Researcher: The target is an Swt1-like HEPN domain-containing protein from Anaerobacillus: MNEKELEYMKSAYGMLYEIEVKLDRMIVANLTKKYGYTWLLQRYETKTALHTRISYFVRYPNTLPHFTEDQIKLLYKLPNIRNKIAHAVLIDESEYKQIEKCYRLVKRQPIRKRERKSLIS

The starting binder is a nanobody: QVQLQESGGGLVQAGGSLRLSCAASGRTSSVDAMGWFRQAPGKEREFVAAINLKSGSTKYVDSVKGRFTISRDNSKNTVYLEMNSLKPEDTAVYYCGASLVGDTGLRDPGWYVYWGQGTQVTVSS

A model of the two together, with the target as the first chain:
Amino acid sequence: MNEKELEYMKSAYGMLYEIEVKLDRMIVANLTKKYGYTWLLQRYETKTALHTRISYFVRYPNTLPHFTEDQIKLLYKLPNIRNKIAHAVLIDESEYKQIEKCYRLVKRQPIRKRERKSLIS
Amino acid sequence: QVQLQESGGGLVQAGGSLRLSCAASGRTSSVDAMGWFRQAPGKEREFVAAINLKSGSTKYVDSVKGRFTISRDNSKNTVYLEMNSLKPEDTAVYYCGASLVGDTGLRDPGWYVYWGQGTQVTVSS
């Protein structure tokens, strides 16, 4: 792996790292607020696998910041790409662009879900 | 937004057969794989079988290989689990799950974003 390829892979890993950290922060902040810290400690491991972390956004759609089904499907492509990077397998341009798209998608999300005013009790 | 409905569970004698069905409704075009899991009282949910809905590729836990067959009917958005040579240790609630990806990791329930309510299978000796 030459120097250009190494910088390419470092950049991809950096984006993945930031995605994972932010998804974790979103899960912890919102589920703690809704259900309490003791509840969260019994159900959530901060070192869990990426695909399990993504699944929380489908399982708690009213508590976690929203991702559409298409966005969730896009996020679910990341665990395989992460495994390639972890084994020092060079990822292709399509995989890199997939990470970039997910990175922008996740980066734009707030850590805490925005509260909505109830118009009907 | 996919809803899953299991059916076909029941009571059967050891050595018998059952066919479970899992009908998917809603935005089913986004679902790339479906799987069966089971949970006996006091135990964790266990992977049984999975099928990639695009390729038809299947995976099984070792304890059911040669006895269980997972299959699909894409025209009905339905997945089946044909269970033959049933044993008392197959007794459990069987859950159907749906995944938005079909490539890897389908033995782990964390890959499944939609779940049915479960159907009871009881195998008497």

Where do they meet?

Modeller: On a helical surface of the target. All structures and binding effects here are computed, not measured, and numbering is sequential rather than by an antibody scheme.

In the binder's CDR1 loop, D32 forms a salt bridge and S30 a backbone hydrogen bond with target K73, which also lies near the like-charged K54 of CDR2. CDR3 supplies the packing, covering target H51, V58, I72, Y76, P79 and N80. Each variant is built on and compared with the incumbent, the best design so far.

Researcher: What does R27Y+T104L do?

Modeller: Predicted affinity falls. In the incumbent, R27 of CDR1 only grazes target E69, while T104 of CDR3 packs against target N80 and hydrogen-bonds to it. A leucine side chain cannot make that bond, but the variant has no reliable pose, and either substitution could be responsible.

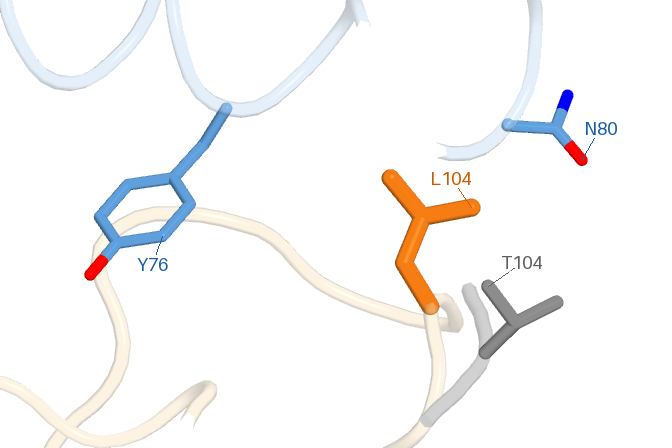
Binder T104L is shown near target Y76 and N80, with the old side chain gray, the new one orange and target residues blue. These views use one predicted model apiece and draw its polar contacts as dashes; a bond that most other predictions lack is treated as absent in the text.

Researcher: And D108N, in CDR3?

Modeller: Predicted affinity is essentially unchanged, so the incumbent stays. Binder D108 hydrogen-bonds to target H51, whereas the similarly sized, neutral asparagine hardly reaches it. This suggests that neither the bond nor the charge contributes much here.

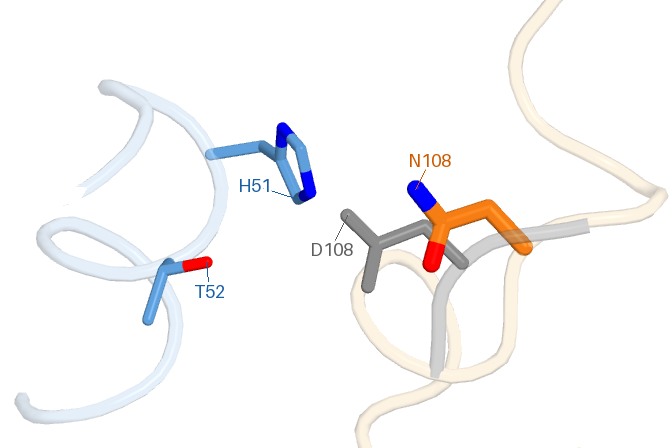
Binder D108N is shown with target H51 and T52.

Researcher: What about L100A+D108K, both in CDR3?

Modeller: The pair is predicted to destabilize the complex. Binder L100 rests against target I72 and Y76, and alanine would remove much of that hydrophobic surface. Lysine also reverses the charge beside target H51. Both are plausible costs, though the new contacts cannot be placed with confidence.

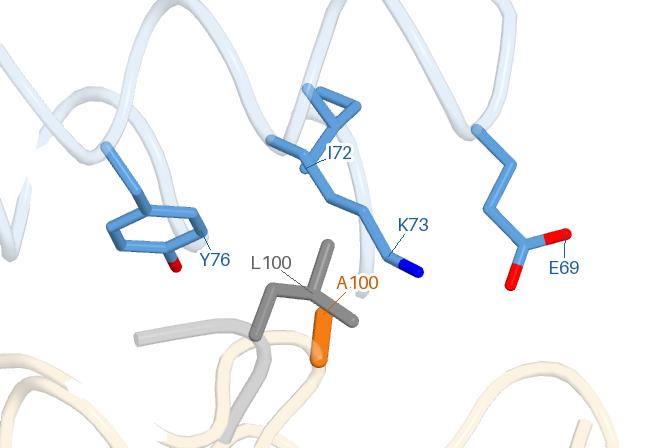
Binder L100A appears beside target E69, I72, K73 and Y76.

Researcher: How does L100Y fare alone?

Modeller: It is also predicted to destabilize the complex, and here the loss belongs to one position. No dependable pose emerges, but a rigid ring with a hydroxyl may fit against target I72 and Y76 less well than leucine does.

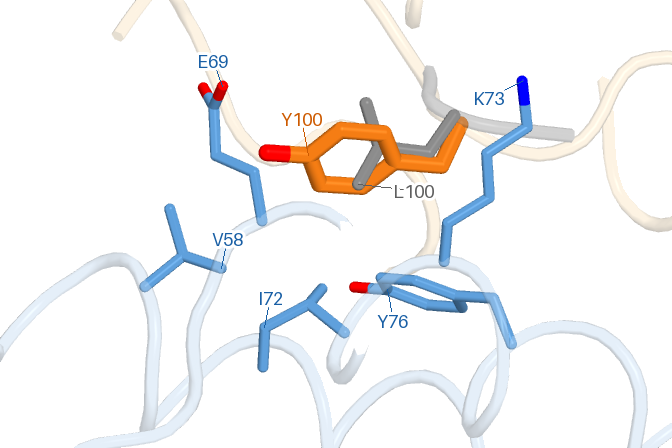
Binder L100Y is laid onto the earlier design's pose, beside target V58, E69, I72, K73 and Y76.

Researcher: Elsewhere in CDR3, what comes of V101W+Y114K?

Modeller: Predicted affinity falls. Binder V101 lies against target Y76, and binder Y114 against target V58. Tryptophan might crowd the first site, while lysine trades an aromatic surface for a charge at the second. The variant's geometry is too uncertain to confirm either.

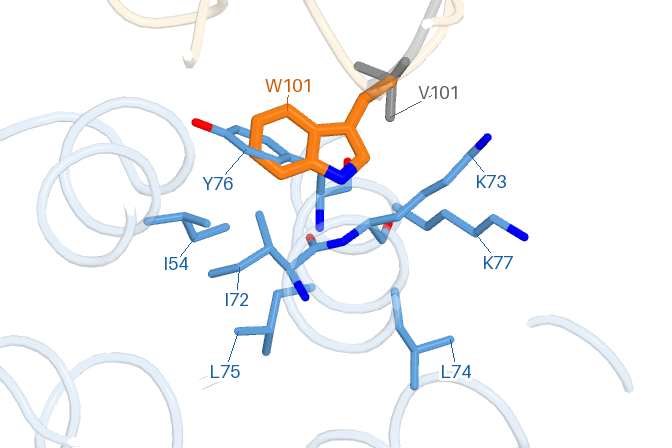
Binder V101W is overlaid on the earlier design's pose, among target residues including I72, K73, Y76 and K77.

Researcher: What happens with S30D in CDR1?

Modeller: There is a fall in predicted affinity. Binder S30 has a backbone hydrogen bond with target K73, and an acid might seem to suit that lysine. However, target E69 is also nearby and could repel it. Without a trustworthy pose, that remains an inference.

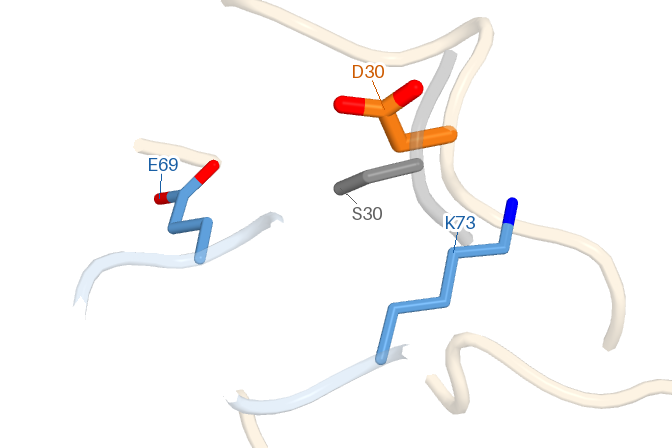
Binder S30D is drawn with target E69 and K73.

Researcher: And S29I+L100W, spanning CDR1 and CDR3?

Modeller: Together they are predicted to destabilize the complex, and the binding arrangement is unresolved. Binder S29 only brushes target K73, whereas tryptophan replaces the leucine packed against target I72 and Y76. The result agrees with L100Y in suggesting that rings fit poorly there, although S29I may contribute.

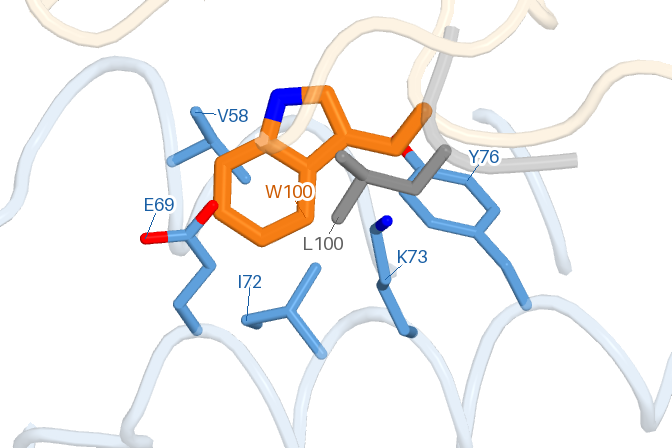
Binder L100W is shown among target V58, E69, I72, K73 and Y76.

Researcher: What about V101Y+Y114K?

Modeller: Again predicted affinity falls, leaving the starting design as the incumbent. What replaces the packing against target Y76 and V58 is unclear. Both variants with a ring at binder position 101 also carry Y114K, so neither proves that the ring is the problem.

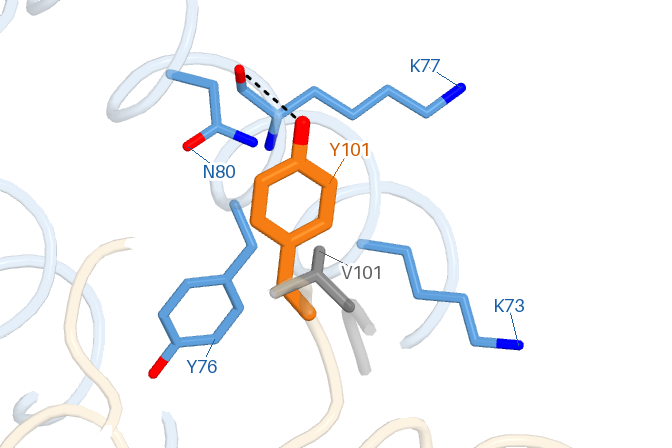
Binder V101Y appears with target K73, Y76, K77 and N80.

Researcher: How does T104Q+V113A, within CDR3, compare?

Modeller: Predicted affinity rises, and this variant becomes the incumbent. Binder Q104 only skims target N80, where threonine had both packing and a hydrogen bond. Binder A113 still sits against target V58, so a methyl group suffices for that contact. These contacts do not explain the gain, and neither substitution can be credited alone.

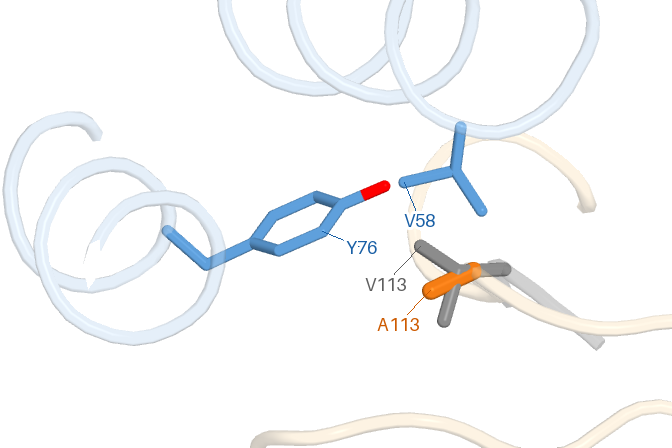
Binder V113A is drawn beside target V58 and Y76.

Researcher: With those carried forward, what does W111Y do in CDR3?

Modeller: It is predicted to destabilize the complex. Binder W111 spans target H51, Y76 and P79, while the smaller tyrosine keeps H51 and P79 but loses Y76. Binder Q1 also loses its packing against target E69. Binder Q104 gains packing and a hydrogen bond with target N80, apparently too little to compensate.

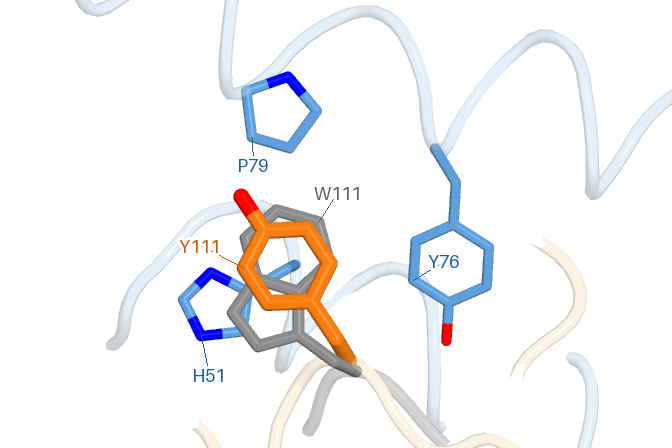
Binder W111Y is shown with target H51, Y76 and P79.

Researcher: And Q104N+W111E?

Modeller: Predicted affinity falls sharply, with no reliable pose. Glutamate puts a charge where a broad ring covered target H51, Y76 and P79, probably sacrificing packing and adding a cost for shedding water. Asparagine shortens a side chain that scarcely meets target N80, and its share of the loss is unknown.

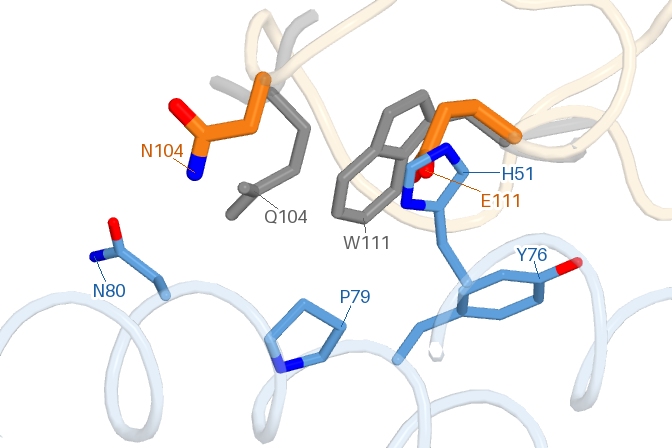
Binder Q104N+W111E is laid onto the earlier design's pose, near target H51, Y76, P79 and N80.

Researcher: What is the effect of S30R+L100V?

Modeller: The pair is predicted to destabilize the complex greatly. In this incumbent, binder S30 hydrogen-bonds to target E69, and binder L100 packs against target I72 and K73. Arginine could be too bulky or repelled by that lysine, and valine may lack leucine's reach. The new contacts are too uncertain to decide.

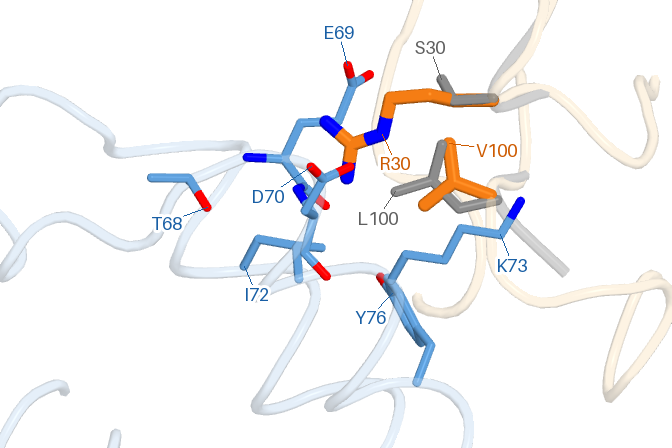
Binder S30R+L100V is overlaid on the earlier design's pose, near target residues including E69, I72, K73 and Y76.

Researcher: What about S30N+Y112L?

Modeller: Predicted affinity falls, and the variant cannot be positioned with confidence. Asparagine may not reproduce serine's hydrogen bond to target E69. Y112 of CDR3 has only glancing contact with target S55 and Y76, though its ring might support the loop's shape.

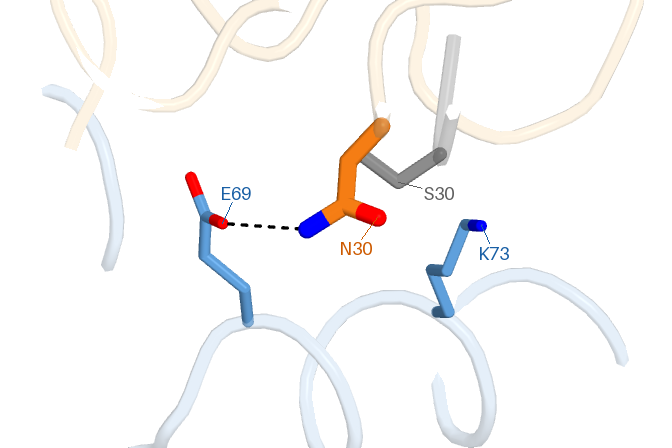
Binder S30N appears beside target E69 and K73.

Researcher: How do the CDR3 neighbours G110D+W111Y fare?

Modeller: They are predicted to stabilize the complex substantially, and both enter the incumbent. Binder G110 only grazes target H51, T52, S55 and Y76. Aspartate hydrogen-bonds to T52, packs against T52 and S55, and has a backbone hydrogen bond with Y76. A short carboxylate plausibly suits this patch of small hydroxyl-bearing residues.

Binder Y111 now keeps target H51, Y76 and P79. The gain comes despite lost packing of binder Q1, D108 and Y114 against target E69, H51 and V58, respectively. Since W111Y alone is unfavorable on the same incumbent, G110D makes the difference. Whether tyrosine is preferable to tryptophan beside it is untested.

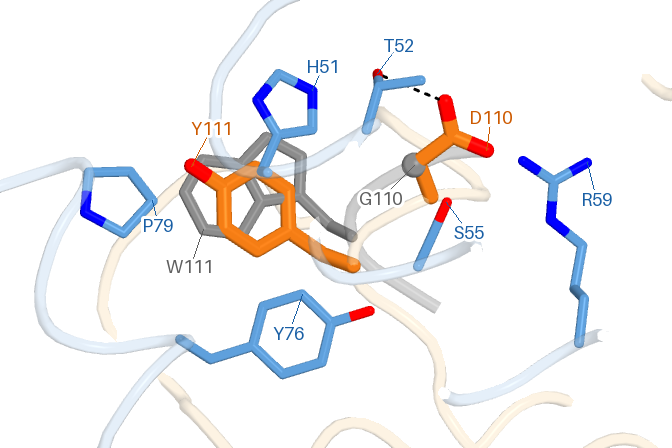
Binder G110D+W111Y is shown with target H51, T52, S55, R59, Y76 and P79.

Researcher: What does D110E do?

Modeller: Predicted affinity falls steeply. Glutamate keeps the charge, the contacts with target T52 and the backbone bond with target Y76, but no longer packs against target S55. Farther away, binder L100 loses a backbone hydrogen bond with target K73, and binder Y114 its packing against target E69. One extra methylene may shift the loop enough to loosen other contacts.

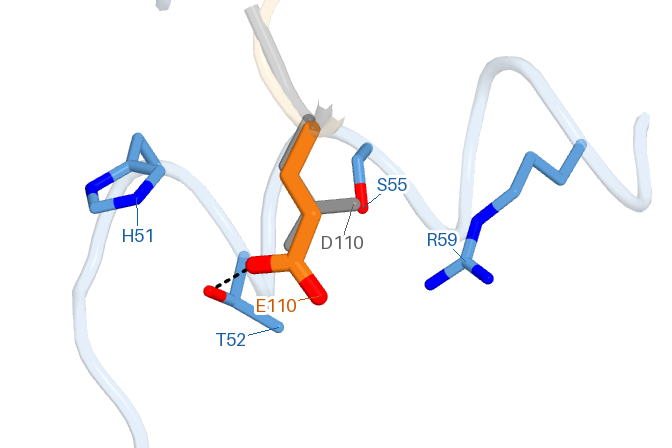
Binder D110E is drawn with target H51, T52, S55 and R59.

Researcher: And Y114H, in CDR3?

Modeller: Predicted affinity rises, and the substitution is kept. Binder Y114 by now packs against target E69 and hydrogen-bonds to it, and histidine does the same. A smaller ring with an NH donor may suit that carboxylate better, but the contacts alone do not account for the gain.

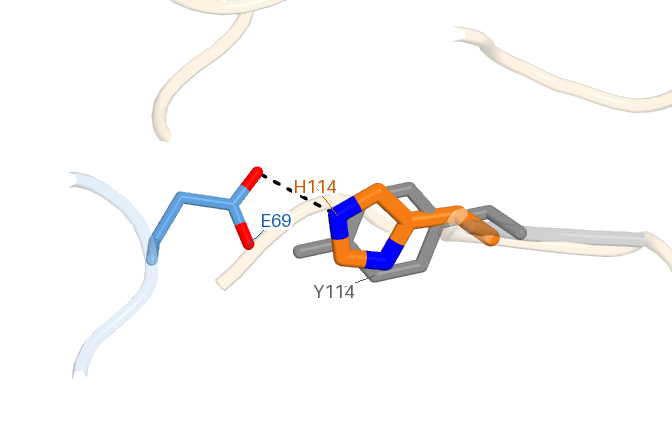
Binder Y114H appears next to target E69.

Researcher: Which design is best overall?

Modeller: The one carrying T104Q+G110D+W111Y+V113A+Y114H, which has a confidently modelled interface and a predicted affinity far above the start: QVQLQESGGGLVQAGGSLRLSCAASGRTSSVDAMGWFRQAPGKEREFVAAINLKSGSTKYVDSVKGRFTISRDNSKNTVYLEMNSLKPEDTAVYYCGASLVGDQGLRDPDYYAHWGQGTQVTVSS

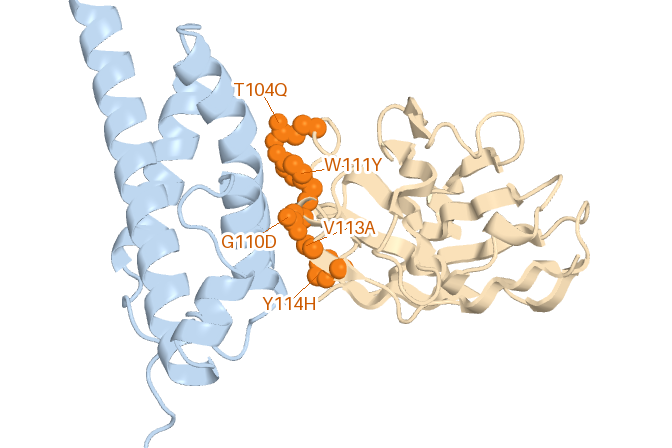
The whole final complex is shown with the target pale blue, the binder pale orange and the side chains that differ from the start as orange spheres.

Researcher: So what does this target want from a binder?

Modeller: The predictions favor aspartate at binder position 110 against target T52 and S55, beside an aromatic residue at 111 covering target H51 and Y76. They favor leucine at 100 against target E69, I72 and K73, and histidine over tyrosine at 114, facing target E69. Binder Q104 and A113, against target N80 and V58, are supported only as a pair, and binder V101 remains against target Y76 and K77.

In CDR1, they favor a small serine at 30, hydrogen-bonded to target E69 and K73. Binder R27 and D32 form salt bridges with target D70 and K73, respectively, though no variant isolates their value.

The predictions argue most directly against glutamate at binder position 110, tyrosine at 100, aspartate at 30, and tyrosine at 111 without D110. Other size changes at 100, larger residues at 30, rings at 101, an acid at 111 and lysine at 114 also look unfavorable, but that evidence comes only from paired substitutions.